# Designing a minibinder against caspase recruitment domain-containing protein 18

The starting design is a 93-residue minibinder that sets two helices and the loop between them against caspase recruitment domain-containing protein 18. All structures and binding effects here are computed predictions, not measurements.

Target sequence: MADQLLRKKRRIFIHSVGAGTINALLDCLLEDEVISQEDMNKVRDENDTVMDKARVLIDLVTGKGPKSCCKFIKHLCEEDPQLASKMGLH

Starting design: SPISKKLQKKLEKFKELIQILAAADGSAAGKELGELSAIAITLFINNGGYDEDGEYASEDASDDEIFNLFVNALLKMFDEEQRKLILKAKKLA

Folding the sequences together gives this model.
């Protein structure tokens, strides 16, 4: 399922994502209730670099299961189609 | 490794059948099923049926075994009413 695929694509996401995409993803995932406000605060507050924020975000979503991962991928394709394509996620 | 052309055609037919059944259902749950199943099936096709510890793609597994494993995993994502539509699409694919 999509959680297994995100585990394979974790490194590409972390090394390629920008701060703007992370912020857009956080907003979309909060609206969809994939993440809580506590989760959003954890991503933003516990991490100083974009790469560290990306690590926490993708690990958090992956741990929530395959449905949450599908929603993450949907938002990633909408917000950053070039990155989604680089990750093989359409 | 890419999946076989036969398996790819079966998965694409399966995806199309779910889209048709989801549209005819017309509920919010049907819309969710159509949207998320299309994402999941397309990702599976485009990523060679996984493996490299993503599982499913096995050198020894038949196309039917891989298809059944994927469908069983897809069913676990959804509720009982959504599963009825998936199983109907599986039978027709």
């Amino acid at each position: 399922m999509a959680d297994q695929l995100l585990r394979k694509k974790r490194r590409i996401f972390i090394h390629s994502v920008g701060a703007g995409t992370i912020n857009a993803l956080l907003d979309c995932l909060l609206e969809d209730e994939v993440i809580s406000q506590e989760d959003m605060n954890k991503v933003r507050d516990e991490n100083d670099t974009v790469m560290d924020k990306a690590r926490v975000l993708i690990d958090l979503v992956t741990g929530k299961g395959p449905k949450s991962c599908c929603k993450f991928i949907k938002h990633l394709c909408e917000e950053d189609p070039q990155l989604a394509s680089k990750m093989g996620l359409h | 490794s890419p999946i076989s052309k036969k398996l790819q055609k079966k998965l694409e037919k399966f995806k199309e059948l779910i889209q048709i059944l989801a549209a005819a259902d017309g509920s919010a749950a049907g819309k969710e099923l159509g949207e998320l199943s299309a994402i999941a099936i397309t990702l599976f096709i485009n990523n060679g049926g996984y493996d490299e510890d993503g599982e499913y793609a096995s050198e020894d597994a038949s196309d039917d075994e891989i298809f059944n494993l994927f469908v069983n995993a897809l069913l676990k994502m959804f509720d009982e009413e959504q599963r009825k539509l998936i199983l109907k699409a599986k039978k027709l694919a």

On binder helix 2, E32 and E35 form salt bridges with target K67 and K74, while L43 rests against target L5, I73 and L89. The binder's loop hydrogen-bonds to the target's first residues, and F70, A73, L74 and M77 of binder helix 3 surround target M1. Each variant is built on the incumbent, the best design so far, and compared with it.

1. Does the E32Y variant show enhanced predicted affinity over the starting design? No, greatly diminished. The helix 2 glutamate pairs with target K67, whereas tyrosine finds no lasting partner. Losing that charge pair is the likely cost.

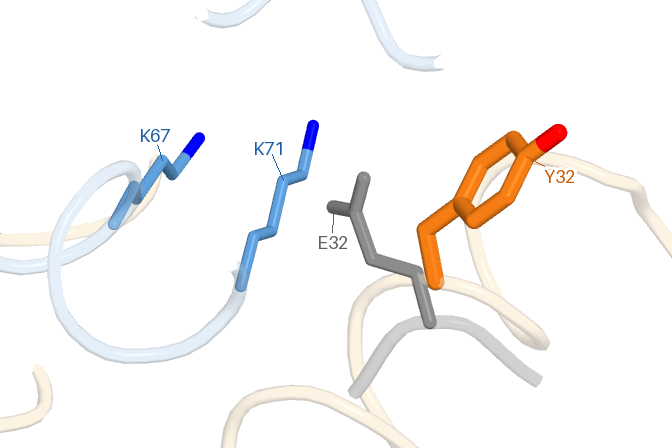
E32Y beside target K67 and K71, with the old side chain gray, the new one orange and target residues blue. Each close-up shows one of several predicted models, with close polar atoms joined by dashes; the text goes by what most predictions agree on, which may be fewer bonds.

2. Is it true that L36F would impair recognition of the target? True, a severe impairment is predicted. The ring keeps leucine's contacts with target K67 and K71 and adds C70, but binder E35 loses its salt bridge and binder L43 leaves target L89. The extra bulk may unseat helix 2.

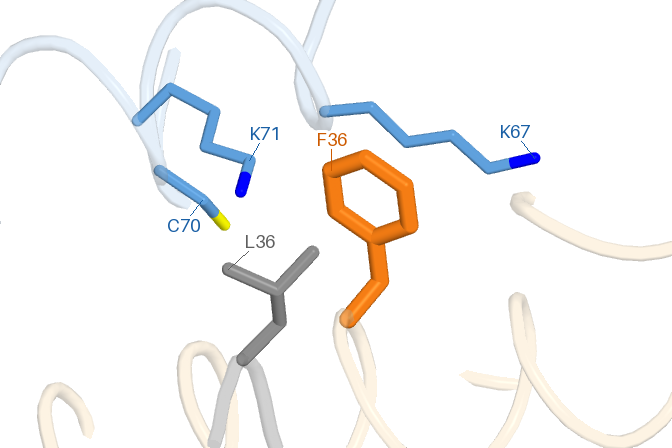
L36F with target K67, C70 and K71.

3. Is A73D/L74K predicted to be a stronger binder than the incumbent? No, far weaker. Both original helix 3 residues touch target M1, and the variant cannot be placed reliably. Charges probably suit that greasy methionine poorly, though neither mutation is tested alone.

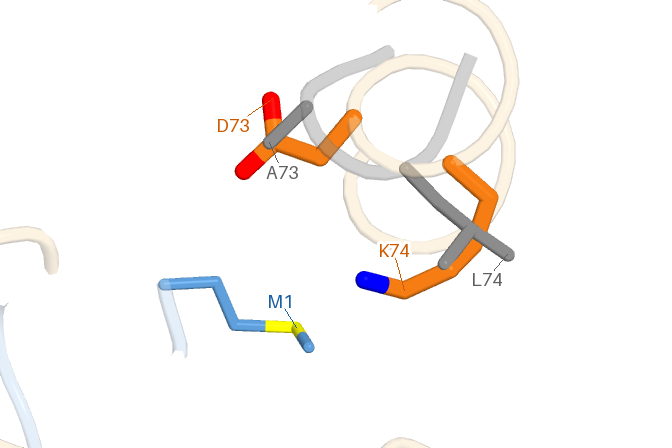
A73D/L74K with target M1.

4. Should E52H/A73V be considered a gain-of-binding variant? No, it is predicted to lose binding. Binder loop position 52 only grazes target K8 either way, and valine, like alanine, touches target M1. Binder N47 and Y50 lose hydrogen bonds to the target backbone, which may matter, but the responsible mutation is unclear.

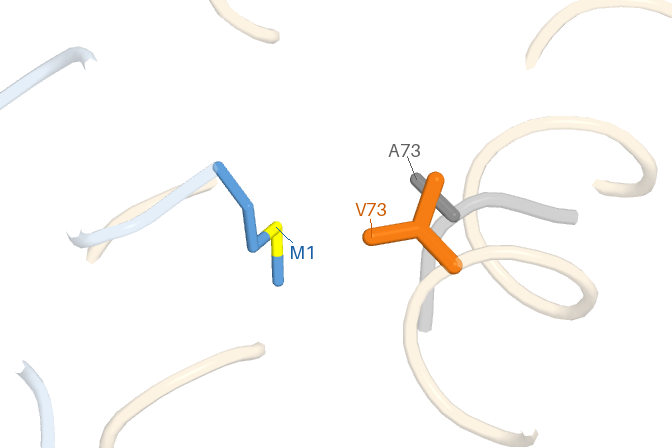
A73V with target M1.

5. Does A40E improve or worsen predicted binding? It improves it, and this variant becomes the incumbent. Alanine on helix 2 scarcely reaches target M1 and C70. Glutamate lies against both, plus target A2, and hydrogen-bonds to A2's backbone. Its reach and polar tip apparently outweigh the packing lost at binder L36, I39 and Y50.

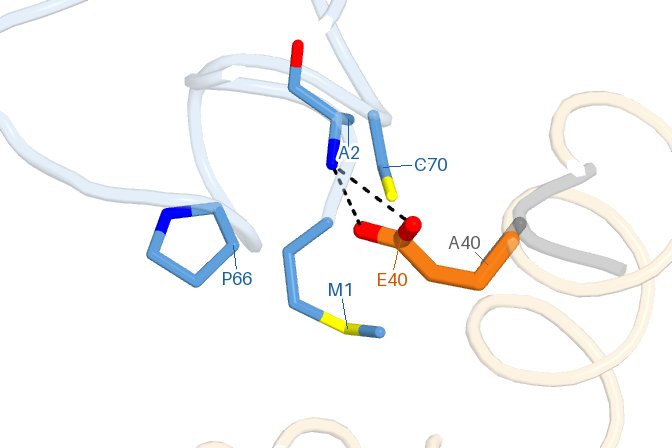
A40E with target M1, A2, P66 and C70.

6. Does E40V show enhanced modelled affinity over the incumbent? No, sharply diminished. Valine still touches target M1 and C70 but cannot hydrogen-bond to A2, and the binder's loop releases target Q4. Nonpolar contact alone seems insufficient here.

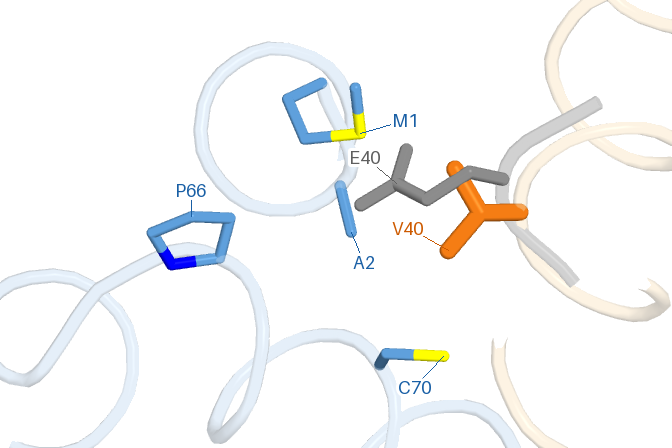
E40V with target M1, A2, P66 and C70.

7. E40N/L74I would impair recognition of the target: true? True, recognition is predicted to suffer. Asparagine keeps target M1 and the hydrogen bond to A2, but no longer nestles against A2 or C70. Isoleucine, like leucine, touches target M1. Glutamate's length or charge may therefore count, although L74I could share the blame.

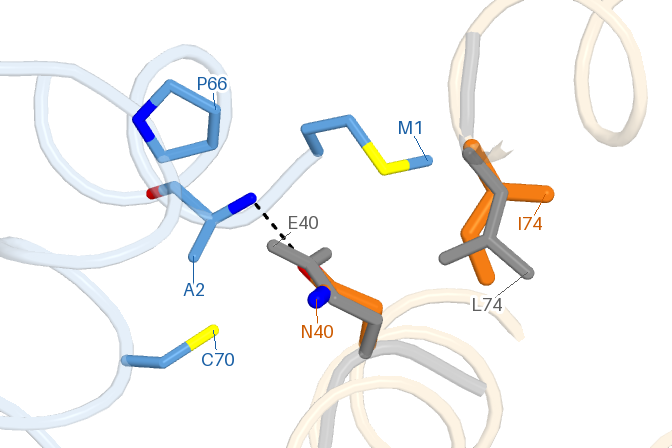
E40N/L74I with target M1, A2, P66 and C70.

8. Is F78D expected to bind more strongly than the incumbent? No, far more weakly. The phenylalanine, just past helix 3, leans on target K67, and with aspartate no trustworthy binding arrangement emerges. An acid near lysine looks attractive, but the ring may be needed against the lysine's hydrocarbon stem.

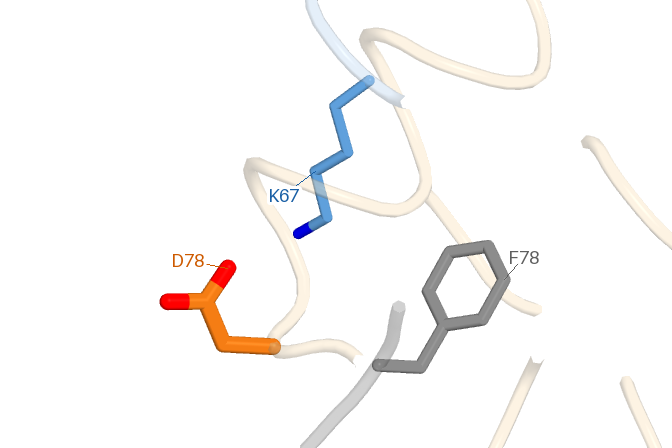
F78D laid onto the earlier design's pose, beside target K67.

9. Should E40F count as a gain-of-binding variant? No, it loses heavily in predicted binding. The ring touches target M1, P66, K67 and C70 but gives up the A2 hydrogen bond, while binder Y56 leaves target Q4 and binder L74 leaves target M1. Broader packing appears a poor substitute for glutamate's polar tip.

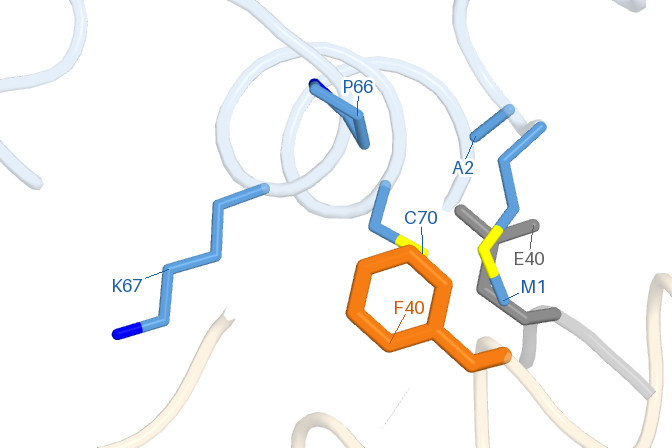
E40F with target M1, A2, P66, K67 and C70.

10. Can you tell whether L43Q/A61L improves or worsens binding? It improves predicted binding, and both mutations join A40E in the incumbent. Glutamine on helix 2 keeps leucine's contacts with target L5, I73 and L89, and adds H90, hydrogen-bonding to its backbone. Binder N46 also gains contact with H90. Binder loop position 61 has no consistent target contact before or after. Glutamine is thus the more visible explanation, but its effect is not isolated.

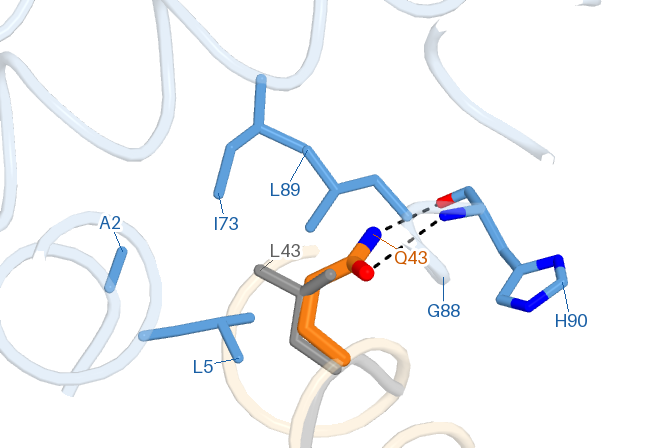
L43Q with target L5, I73, L89 and H90.

11. Does Q43M/Y56A show enhanced computed affinity over the incumbent? No, diminished. Methionine retains target L5, I73 and L89 but loses H90 and the hydrogen bond there. In the loop, alanine gives up tyrosine's packing and hydrogen bond with target Q4. Either loss could be responsible.

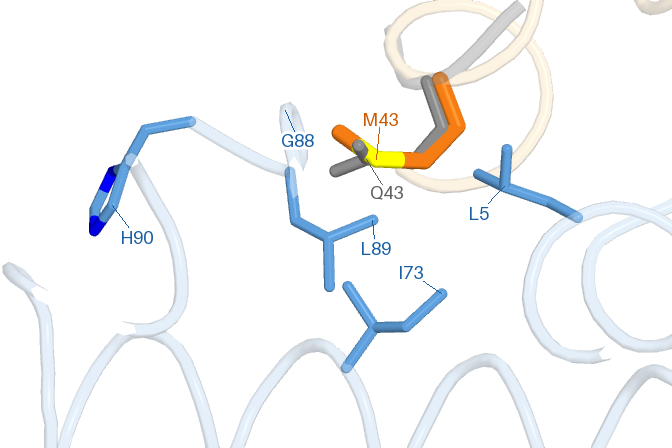
Q43M with target L5, I73, L89 and H90.

12. Is it true that I39F would impair recognition? True, and the predicted loss is large. Isoleucine touches target C70, and the ring extends to I73, K74 and C77. However, binder E35 loses its salt bridge and binder Q43 parts from target L5 and I73, suggesting that the ring crowds its helix 2 neighbours.

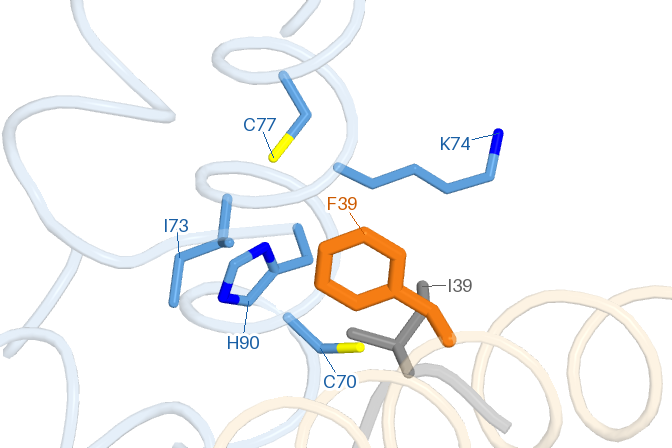
I39F with target C70, I73, K74 and C77.

13. Is L74M a stronger binder than the incumbent? No, it is predicted to be about equivalent, so leucine stays. Both side chains touch target M1, although binder M77 loses that contact in the variant. This helix 3 site seems to tolerate a similarly sized hydrophobic residue.

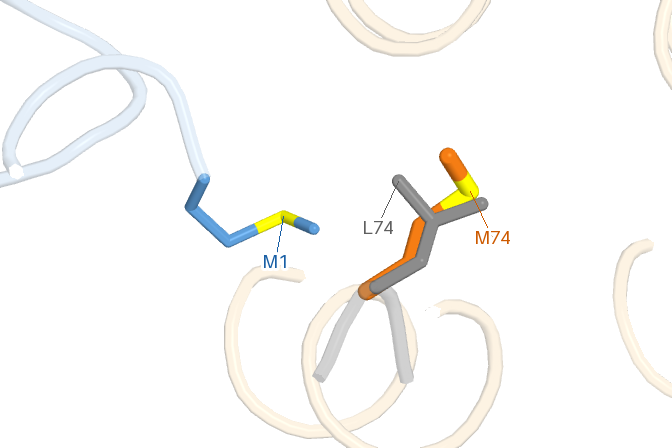
L74M with target M1.

14. Should Y50W be considered a gain-of-binding variant? No, it loses modelled binding. Tryptophan keeps this loop position against target L5 but drops the hydrogen bond to M1's backbone, and binder Y56 loses its bond to target Q4. Tyrosine's hydroxyl probably helps anchor the loop.

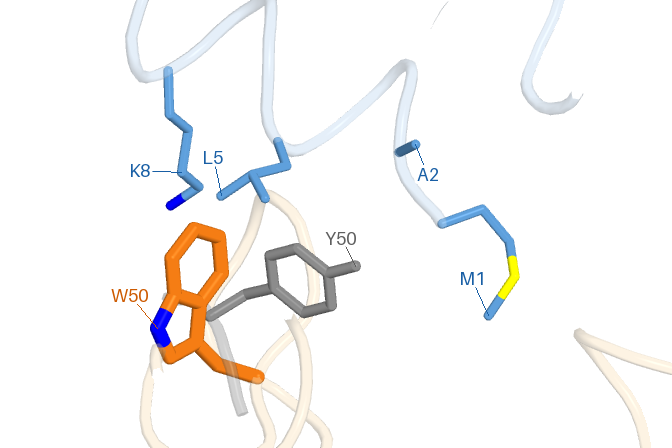
Y50W with target M1, A2, L5 and K8.

15. Does Q43F improve or worsen expected binding? It worsens it greatly. Phenylalanine keeps target L5, I73 and L89 but loses H90, while binder N47 lets go of target L5 and G88. Like leucine and methionine, it cannot hydrogen-bond to H90's backbone, and its bulk may add to the damage.

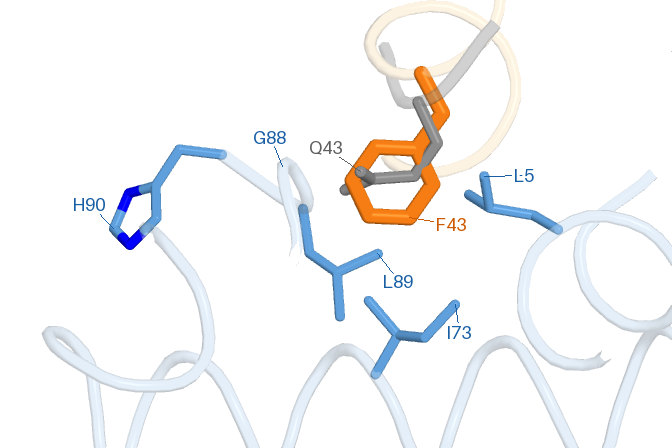
Q43F with target L5, I73, G88, L89 and H90.

16. Does A73S/F78L show enhanced predicted affinity over the incumbent? No, much diminished. Serine preserves alanine's contact with target M1, but leucine fails to hold target K67 as phenylalanine does, and binder E35 loses its salt bridge. As with F78D, the missing ring is a plausible cause, though serine may contribute.

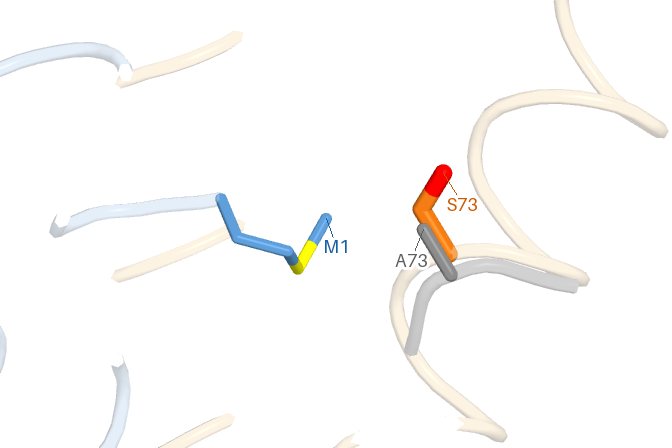
A73S with target M1.

The best design overall is A40E/L43Q/A61L. It is predicted to bind far better than the start, and its interface is modelled with confidence.

Final sequence: SPISKKLQKKLEKFKELIQILAAADGSAAGKELGELSAIEITQFINNGGYDEDGEYASEDLSDDEIFNLFVNALLKMFDEEQRKLILKAKKLA

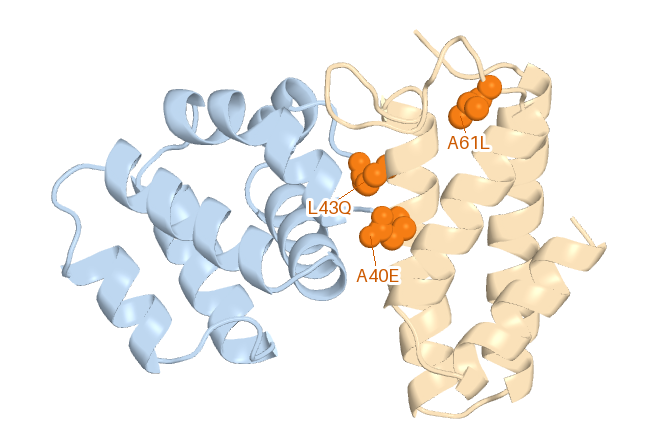
The final complex, with the target pale blue, the binder pale orange and the A40E/L43Q/A61L side chains as orange spheres.

Against this target, the predictions favor polar side chains that both pack and reach backbone at the ends of the target chain. These are glutamate at binder position 40 for target A2, glutamine at 43 for target H90, and tyrosine at 50 for target M1. They also favor binder acids at 32 and 35 opposite target K67 and K74, phenylalanine at 78 against target K67, and a nonpolar helix 3 face around target M1, with leucine or methionine at binder position 74.

They disfavor phenylalanine at binder positions 36, 39, 40 and 43, the pairing of charges at 73 and 74, and added packing that comes at the price of a salt bridge or a hydrogen bond to the target's backbone.